Nanobody swaps against an archaeal metal-binding protein

The target was an archaeal metal-binding protein, or possibly one domain of it: MHKEELIHLHTLMVQLKKYFEEERNGRFSKYDSLQISPVHIHRSKAEHKHAIFVLGTELAKTIARDDSPGIGRTSTRMEELADQNMPSSPSPKLEA

The starting binder was a 124-residue nanobody (VHH): EVQLLESGGGEVQPGGSLRLSCAASGFTADLTFLSWYRQAPGKQREWVSTINEGVGPGYAESVKGRFTISRDNAKNTLYLQMSSLRAEDTAVYYCARLDIYRDSGGRVRYPDVWGQGTLVTVKP

In silico complex, binder last:
């Protein structure tokens, strides 16, 4: 997937995050702790991809709290993908 | 046609403040990524900050906490409020539009429109 496609996907997921924060008392503390958003366009593809899966995990958990059957399996899979797509560098915070 | 015009550059003392403006015309700013870049003498151009209406602002680590990007949709104008300025902030500052949509040929372009730049000098 091209970085630009990841940034578009990341942008869409942030819109979903905002909807759930405003309308469903959603909490996204793990995503927020990454200190990354779609506007960090010079951060790596790996960092954007990881953030997308972390956000997807928290989105799916928020949906499951509304008693939506079947979404729990998606939340688990998103968490696995986040782990599998961890940035390999131990110091991800410096970008130029 | 799309045009960006920076203004507000000048000389300041260390610790001072300055606000840059970028007048935009010829596009719908609400959905675009608008950025500030800077280029110090003899250096490569570097990213400073980007804002998108739906996502909010982001900053390079070197300016986080000191610079604030904002926009005024009624005036179609992008701003960069700079405070706690340092000598290393001396540069020509450029406003840019980032078109992250694929064009009809399937290509992605970054950034596709640049301003002419405005000089900021922080005296040592």

The site combined a helical stretch of the target, from Lys3 to Lys18, with a loop from Gln35 to His42. The binder's CDR3 lay against the early part of the helix, CDR2 bridged helix and loop, and Phe33 of CDR1 joined framework residues Tyr37 and Trp47 against the loop. Numbering is sequential along each chain and follows no antibody scheme.

Nothing was tested at the bench, so all structures and binding effects here are computed predictions. Each trial was compared with the parent sequence, meaning the best design up to that point, and every swap was in the binder.

Trial 1. Leucine in place of Asn52, proline in place of Glu53, isoleucine in place of Val55 and leucine in place of Arg102 were together predicted to diminish binding. In the parent sequence, Val55 of CDR2 had rested against target Thr11, Pro38 and Val39, and Arg102 of CDR3 had formed a salt bridge with target Glu5. The other positions had made little contact. The variant could not be placed reliably on the target, leaving the cause open, though proline may have restricted the shape of CDR2.

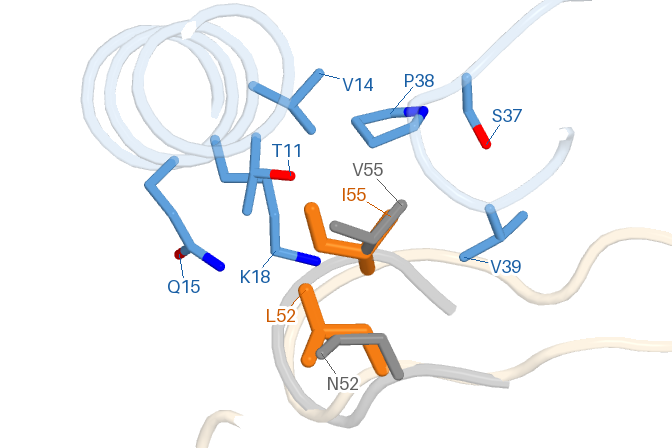
Isoleucine in place of Val55 and leucine in place of Asn52 near target Thr11, Pro38 and Val39, with old side chains gray, new ones orange and target residues blue. Dashes in these pictures mark polar contacts in a single prediction; some don't hold up in repeat predictions, and the text doesn't count them.

Trial 2. Methionine in place of Ile51, with serine in place of both Gly54 and Gly56, was predicted to be harmful. The backbone of Gly54 had hydrogen-bonded to target Gln15 and Lys18, while the other two CDR2 residues had only grazed target Val39. No dependable complex emerged. Glycine allows backbone angles that other residues resist, so the serines may have distorted this turn.

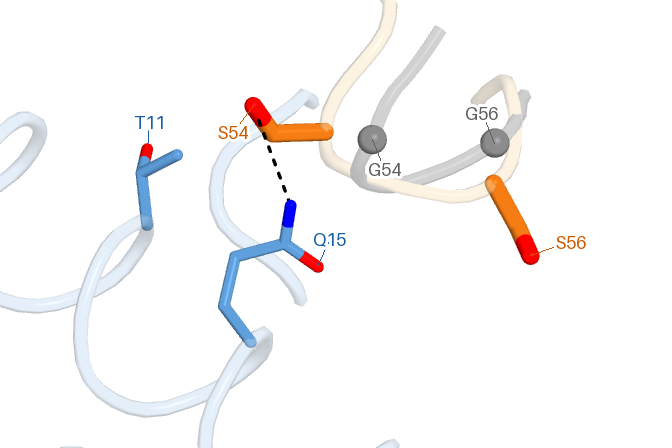
Serine in place of Gly54 and Gly56, with target Thr11 and Gln15.

Trial 3. With arginine in place of both Gly58 and Tyr59, isoleucine in place of Leu98 and phenylalanine in place of Tyr110, the predicted effect was strongly negative. Binder positions 58 and 59 had sat at the edge of target His40, Leu98 had touched target Ile41, and Tyr110 had touched target Glu4. The new binding geometry was uncertain, but two long, charged side chains may have been hard to fit beside the target loop.

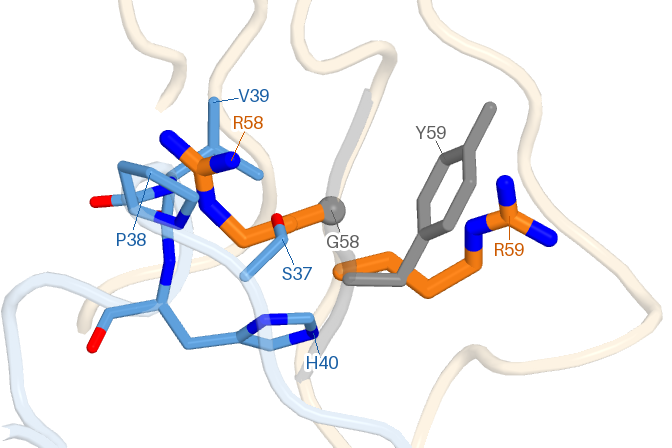
Arginine in place of Gly58 and Tyr59, overlaid on the parent's pose beside target Ser37 to His40.

Trial 4. Isoleucine in place of Val55, alanine in place of Gly58, tyrosine in place of Leu98 and leucine in place of Arg102 were predicted to boost binding, and this became the parent sequence. Ile55 kept valine's contacts and also reached target Val14. Ala58 settled against target Val39 and His40, and Tyr98 extended from target Ile41 to Ile7 and Glu4. Binder Thr50 also gained contact with target Ile41. The fuller, largely nonpolar packing apparently outweighed the lost Arg102 salt bridge, although no single swap could be credited.

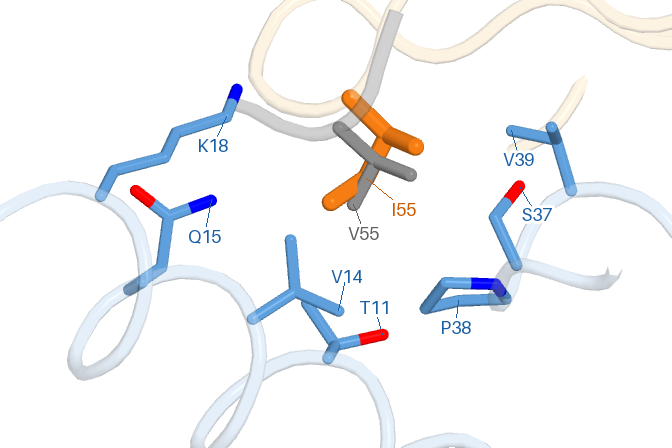
Isoleucine in place of Val55, among target Thr11, Val14, Pro38 and Val39.

Trial 5. Phenylalanine in place of Tyr98 was predicted to be harmless, with no clear gain, so tyrosine stayed. The new ring still met target Glu4, Ile7 and Ile41 and added Lys3. Since this swap came alone, it suggested that the tyrosine hydroxyl mattered little.

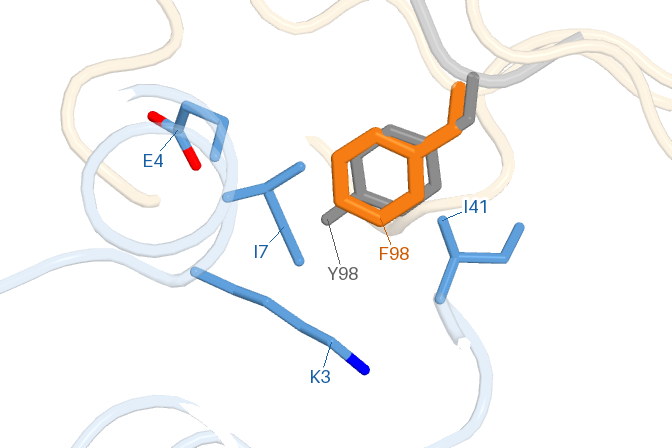
Phenylalanine in place of Tyr98, with target Lys3, Glu4, Ile7 and Ile41.

Trial 6. Leucine in place of Asn52, glycine in place of Ala58 and leucine in place of Tyr98 had a negative predicted effect. Leu52 gained contact with target Pro38 and Val39, but Gly58 gave up most of alanine's packing and Leu98 reached only target Ile41. The binder shifted, separating its Phe33 from target Pro38 and Val39 and loosening its Ile100 from target His8. The new contact evidently did not repay those losses.

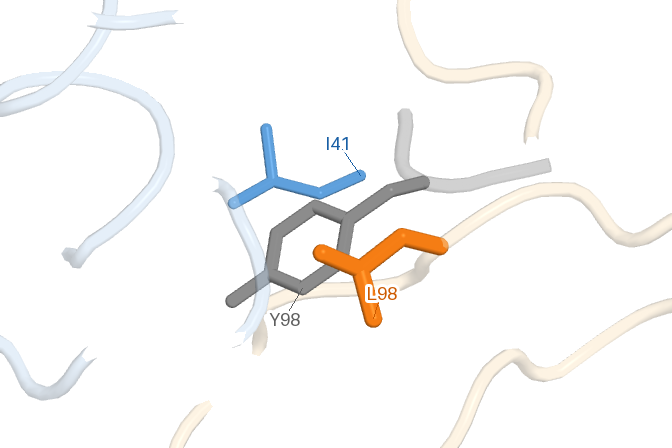
Leucine in place of Tyr98 near target Ile41, with the parent overlaid on the new pose.

Trial 7. Asparagine in place of both Thr50 and Ile51, leucine in place of Ile55 and arginine in place of Tyr110 were predicted to diminish binding sharply. Thr50 had hydrogen-bonded to the backbone of target Val39, and Ile55 had filled the space between the target's helix and loop. The variant had no trustworthy placement. Ile51 had hardly met the target, but this residue usually faces a nanobody's core, so a polar replacement may have unsettled CDR2.

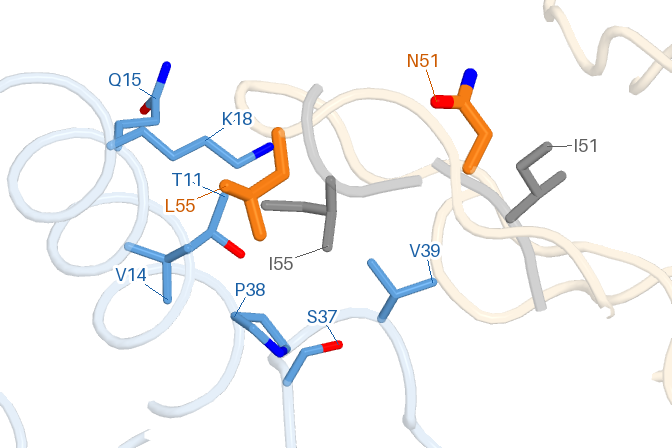
Leucine in place of Ile55 and asparagine in place of Ile51, near target Thr11, Val14, Pro38 and Val39.

Trial 8. Aspartate in place of Thr50, asparagine in place of Gly54, threonine in place of Ile100 and tyrosine in place of Ser104 were predicted to be very harmful. Ile100 had lain against target Ile7 and His8, with a backbone hydrogen bond to His8, while Gly54 had held the helix farther along. No reliable new contacts could be read. A charge beside nonpolar target Val39 and Ile41, a strained turn and thinner packing on the helix were all plausible causes.

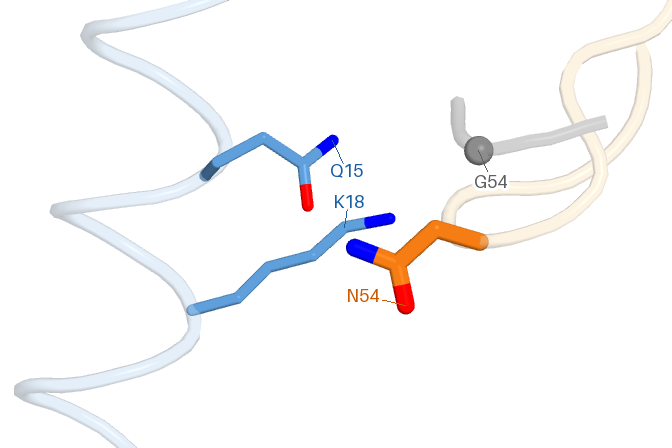
Asparagine in place of Gly54, overlaid on the parent's pose with target Gln15 and Lys18.

Trial 9. For asparagine in place of Thr50 and proline in place of both Ile51 and Tyr101, the predicted effect was strongly negative. Thr50 had engaged target Val39 and Ile41, and Tyr101 had leaned on target His8. The variant's position was unresolved. Proline lacks a backbone NH and restricts rotation, so it may have deformed CDR2, CDR3 or both.

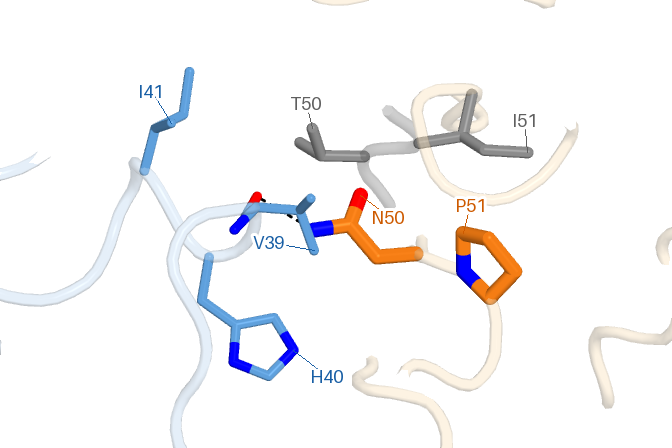
Asparagine in place of Thr50 and proline in place of Ile51, beside target Val39, His40 and Ile41.

Trial 10. Glycine in place of Thr50, threonine in place of Pro57 and histidine in place of Tyr110 were predicted to be helpful, and all were carried forward. Locally there were losses: Gly50 gave up threonine's hydrogen bond and packing, and His110 did not hold target Glu4. Position 57 remained peripheral. Elsewhere, however, binder Tyr37 met target Ile41, and the Ile55 backbone gained a hydrogen bond to target Lys18. A roomier, more flexible CDR2 may have let the binder seat itself better.

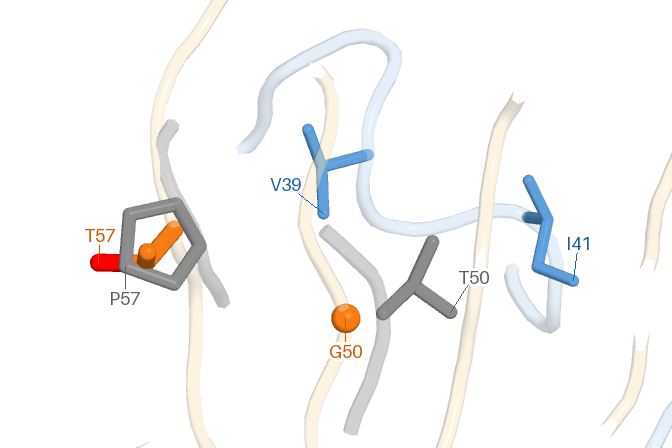
Glycine in place of Thr50 and threonine in place of Pro57, with target Val39 and Ile41.

Trial 11. Aspartate in place of Ile55, leucine in place of Gly56, phenylalanine in place of Tyr98 and tyrosine in place of Asp103 were predicted to diminish binding greatly. No convincing complex was obtained. Phenylalanine had been tolerated in trial 5, which pointed to the other swaps. Asp55 was a natural suspect, since it put a charge where isoleucine had nestled against target Val14, Pro38 and Val39.

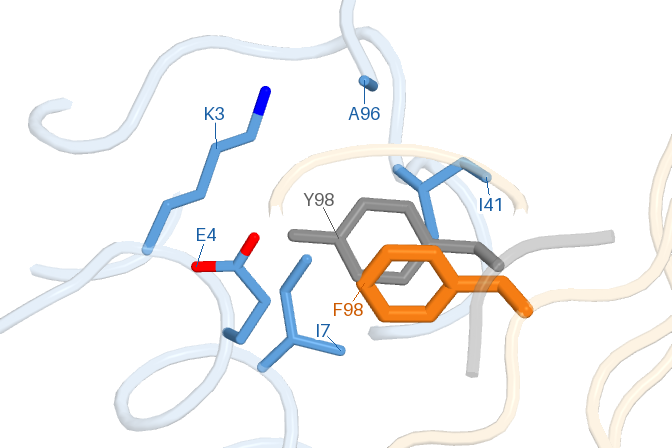
Phenylalanine in place of Tyr98, near target Lys3, Glu4, Ile7 and Ile41.

Trial 12. Valine in place of Ile55, glycine in place of Ala58, leucine in place of Tyr98 and glutamate in place of Leu102 had a large negative predicted effect. Val55 no longer reached target Val14, Gly58 only skimmed target His40, and Leu98 lost target Glu4 and Ile7. Binder Tyr37 and Tyr101 also lost their contacts with target Ile41 and His8, respectively. Position 102 had no lasting contact before or after, so the smaller side chains seemed the likelier cause, although glutamate could also have been repelled by the acidic start of the target helix.

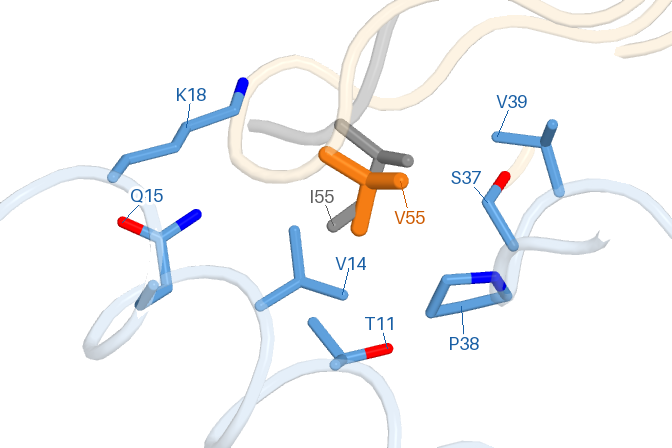
Valine in place of Ile55, among target Thr11, Val14, Pro38 and Val39.

Trial 13. Phenylalanine in place of Ile51, tryptophan in place of Ile55, alanine in place of Ser104 and lysine in place of Val108 were predicted to be very harmful. Of the replaced residues, only Ile55 had been firmly engaged with the target. The variant could not be positioned with confidence. Tryptophan may have been too large for the gap between helix and loop, and Phe51 may have crowded the binder's own core.

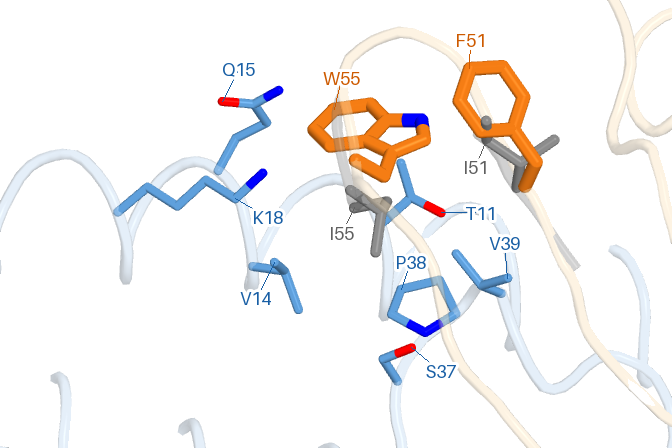
Tryptophan in place of Ile55 and phenylalanine in place of Ile51, near target Val14, Lys18, Pro38 and Val39.

Trial 14. With isoleucine in place of Ser35, methionine in place of Thr57, asparagine in place of Tyr98 and valine in place of His110, binding was predicted to diminish markedly. Ile35 in CDR1 gained contact with target Ile41, but Asn98 lost target Glu4 and Ile7. Also gone were the Gly54 hydrogen bond to target Lys18 and the packing of Tyr37 against target Ile41 and of Ile100 against target His8. A small polar residue probably could not span helix and loop as the ring had.

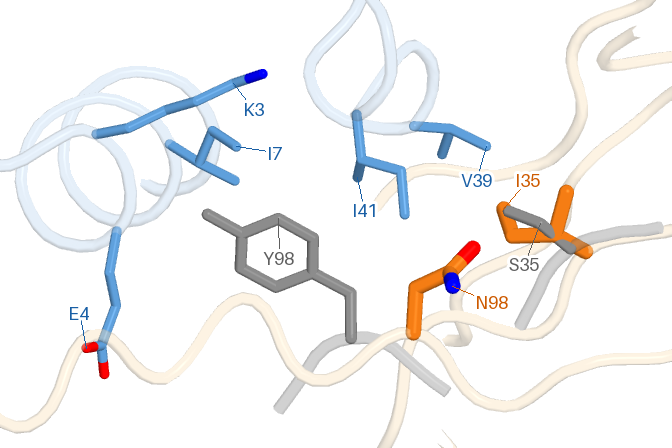
Asparagine in place of Tyr98 and isoleucine in place of Ser35, with target Glu4, Ile7, Val39 and Ile41.

Trial 15. Glutamine in place of Gly54, glutamate in place of Ile55, histidine in place of Leu102 and phenylalanine in place of His110 were predicted to be severely harmful. The two CDR3 residues had made no stable contact, whereas Gly54 and Ile55 had anchored CDR2 through packing and backbone hydrogen bonds to target Gln15 and Lys18. The new arrangement was uncertain, but the result fitted earlier trials that removed this glycine or put an acid at position 55.

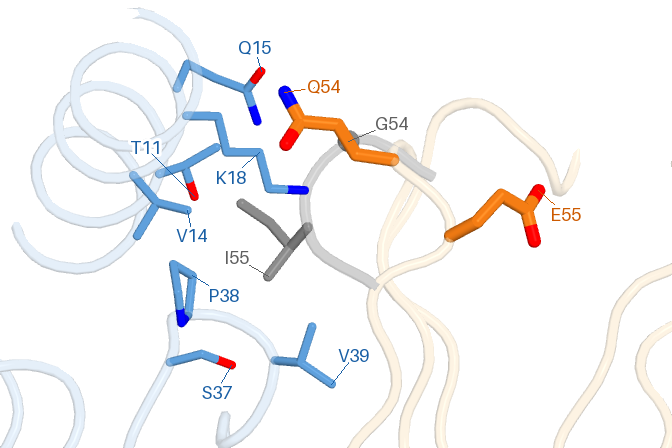
Glutamate in place of Ile55 and glutamine in place of Gly54, overlaid on the parent's pose near target Val14, Gln15, Lys18 and Val39.

Trial 16. Leucine in place of Pro111 was predicted to boost binding substantially, giving a new parent sequence. Proline had only brushed target Ile41 and leucine made no lasting contact, so direct packing did not explain the gain. Elsewhere, binder Leu31 came against target His8 and Thr11, and Val108 against target Glu4. Meanwhile Tyr37 let go of target Ile41, Tyr98 of target Glu4 and Tyr101 of target His8. Removing the proline may have freed the base of CDR3 and allowed a better overall fit.

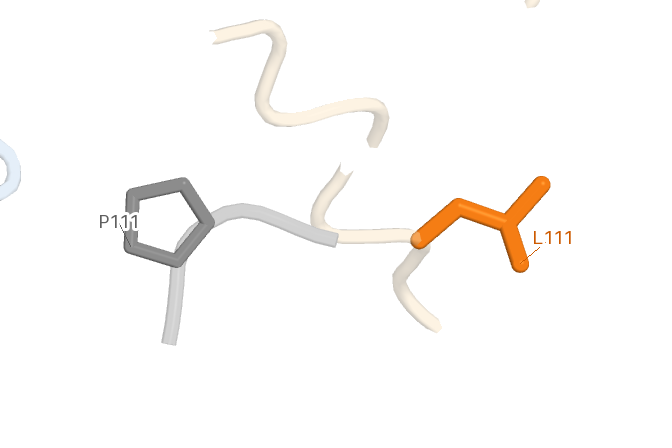
Leucine in place of Pro111, with the parent overlaid on the new pose and no target residue near enough to draw.

Trial 17. Threonine in place of Gly50, leucine in place of Tyr98 and tyrosine in place of Leu102 had a strongly negative predicted effect. Thr50 regained target Val39 and Ile41, and Ala58 regained target Val39, but Leu98 traded target Ile7 and Ile41 for Glu4. Tyr102 found no steady partner. Binder Leu31 left the helix, and Ile55 lost its hydrogen bond to target Lys18. Closer contact with the loop at position 50 apparently could not offset a poorer hold on the helix.

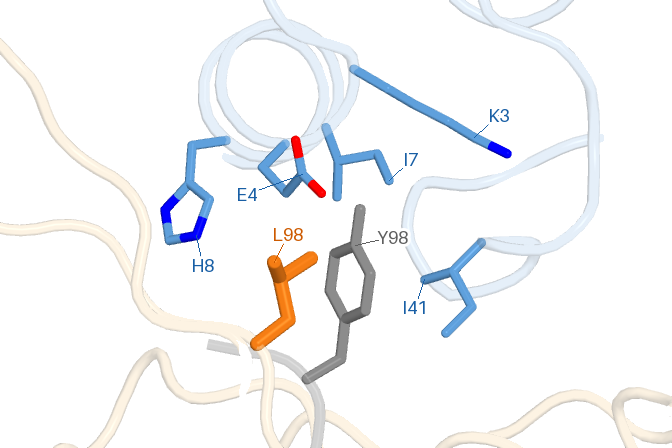
Leucine in place of Tyr98, with target Glu4, Ile7, His8 and Ile41.

The best design came from trial 16 and was predicted to bind far better than the start, with a confidently modelled interface. It carried Gly50, Ile55, Thr57, Ala58, Tyr98, Leu102, His110 and Leu111.

Its sequence was: EVQLLESGGGEVQPGGSLRLSCAASGFTADLTFLSWYRQAPGKQREWVSGINEGIGTAYAESVKGRFTISRDNAKNTLYLQMSSLRAEDTAVYYCARYDIYLDSGGRVRHLDVWGQGTLVTVKP

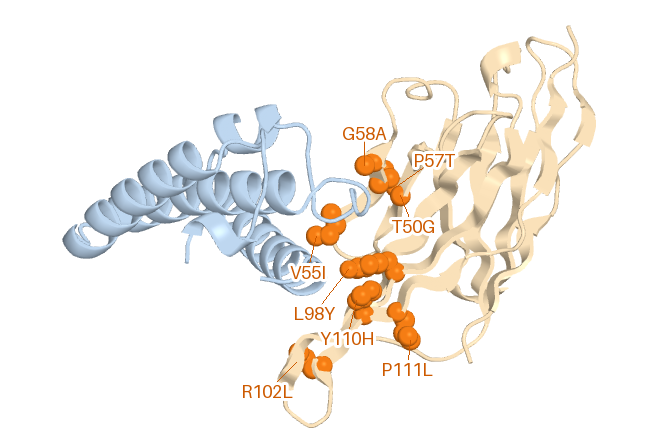
The whole final complex, with the target pale blue, the binder pale orange and side chains that differ from the start as orange spheres.

Overall, the predictions favored a binder that held the target's helix and loop together through well-fitted nonpolar side chains. In CDR2 that meant isoleucine at 55 against target Thr11, Val14, Pro38 and Val39, glycine at 54 with backbone hydrogen bonds to target Gln15 and Lys18, and alanine at 58 against target His40. In CDR3 it meant an aromatic ring at 98 across target Ile7 and Ile41, and isoleucine at 100 against target Ile7 and His8. Binder Leu31, Phe33, Tyr37 and Trp47 completed the main surface but were never varied, while Val108 and His110 met the acidic start of the helix.

The predictions also favored leucine over proline at 111, the only gain isolated to one swap, and glycine at 50 in combination with Thr57 and His110. The salt bridge from position 102 appeared dispensable. They disfavored designs with an acidic or very bulky residue at 55, a nonaromatic residue at 98, new prolines in the CDRs, or replacements for Ile51, Gly54 or Gly56, although each of those warnings came from swaps made in groups.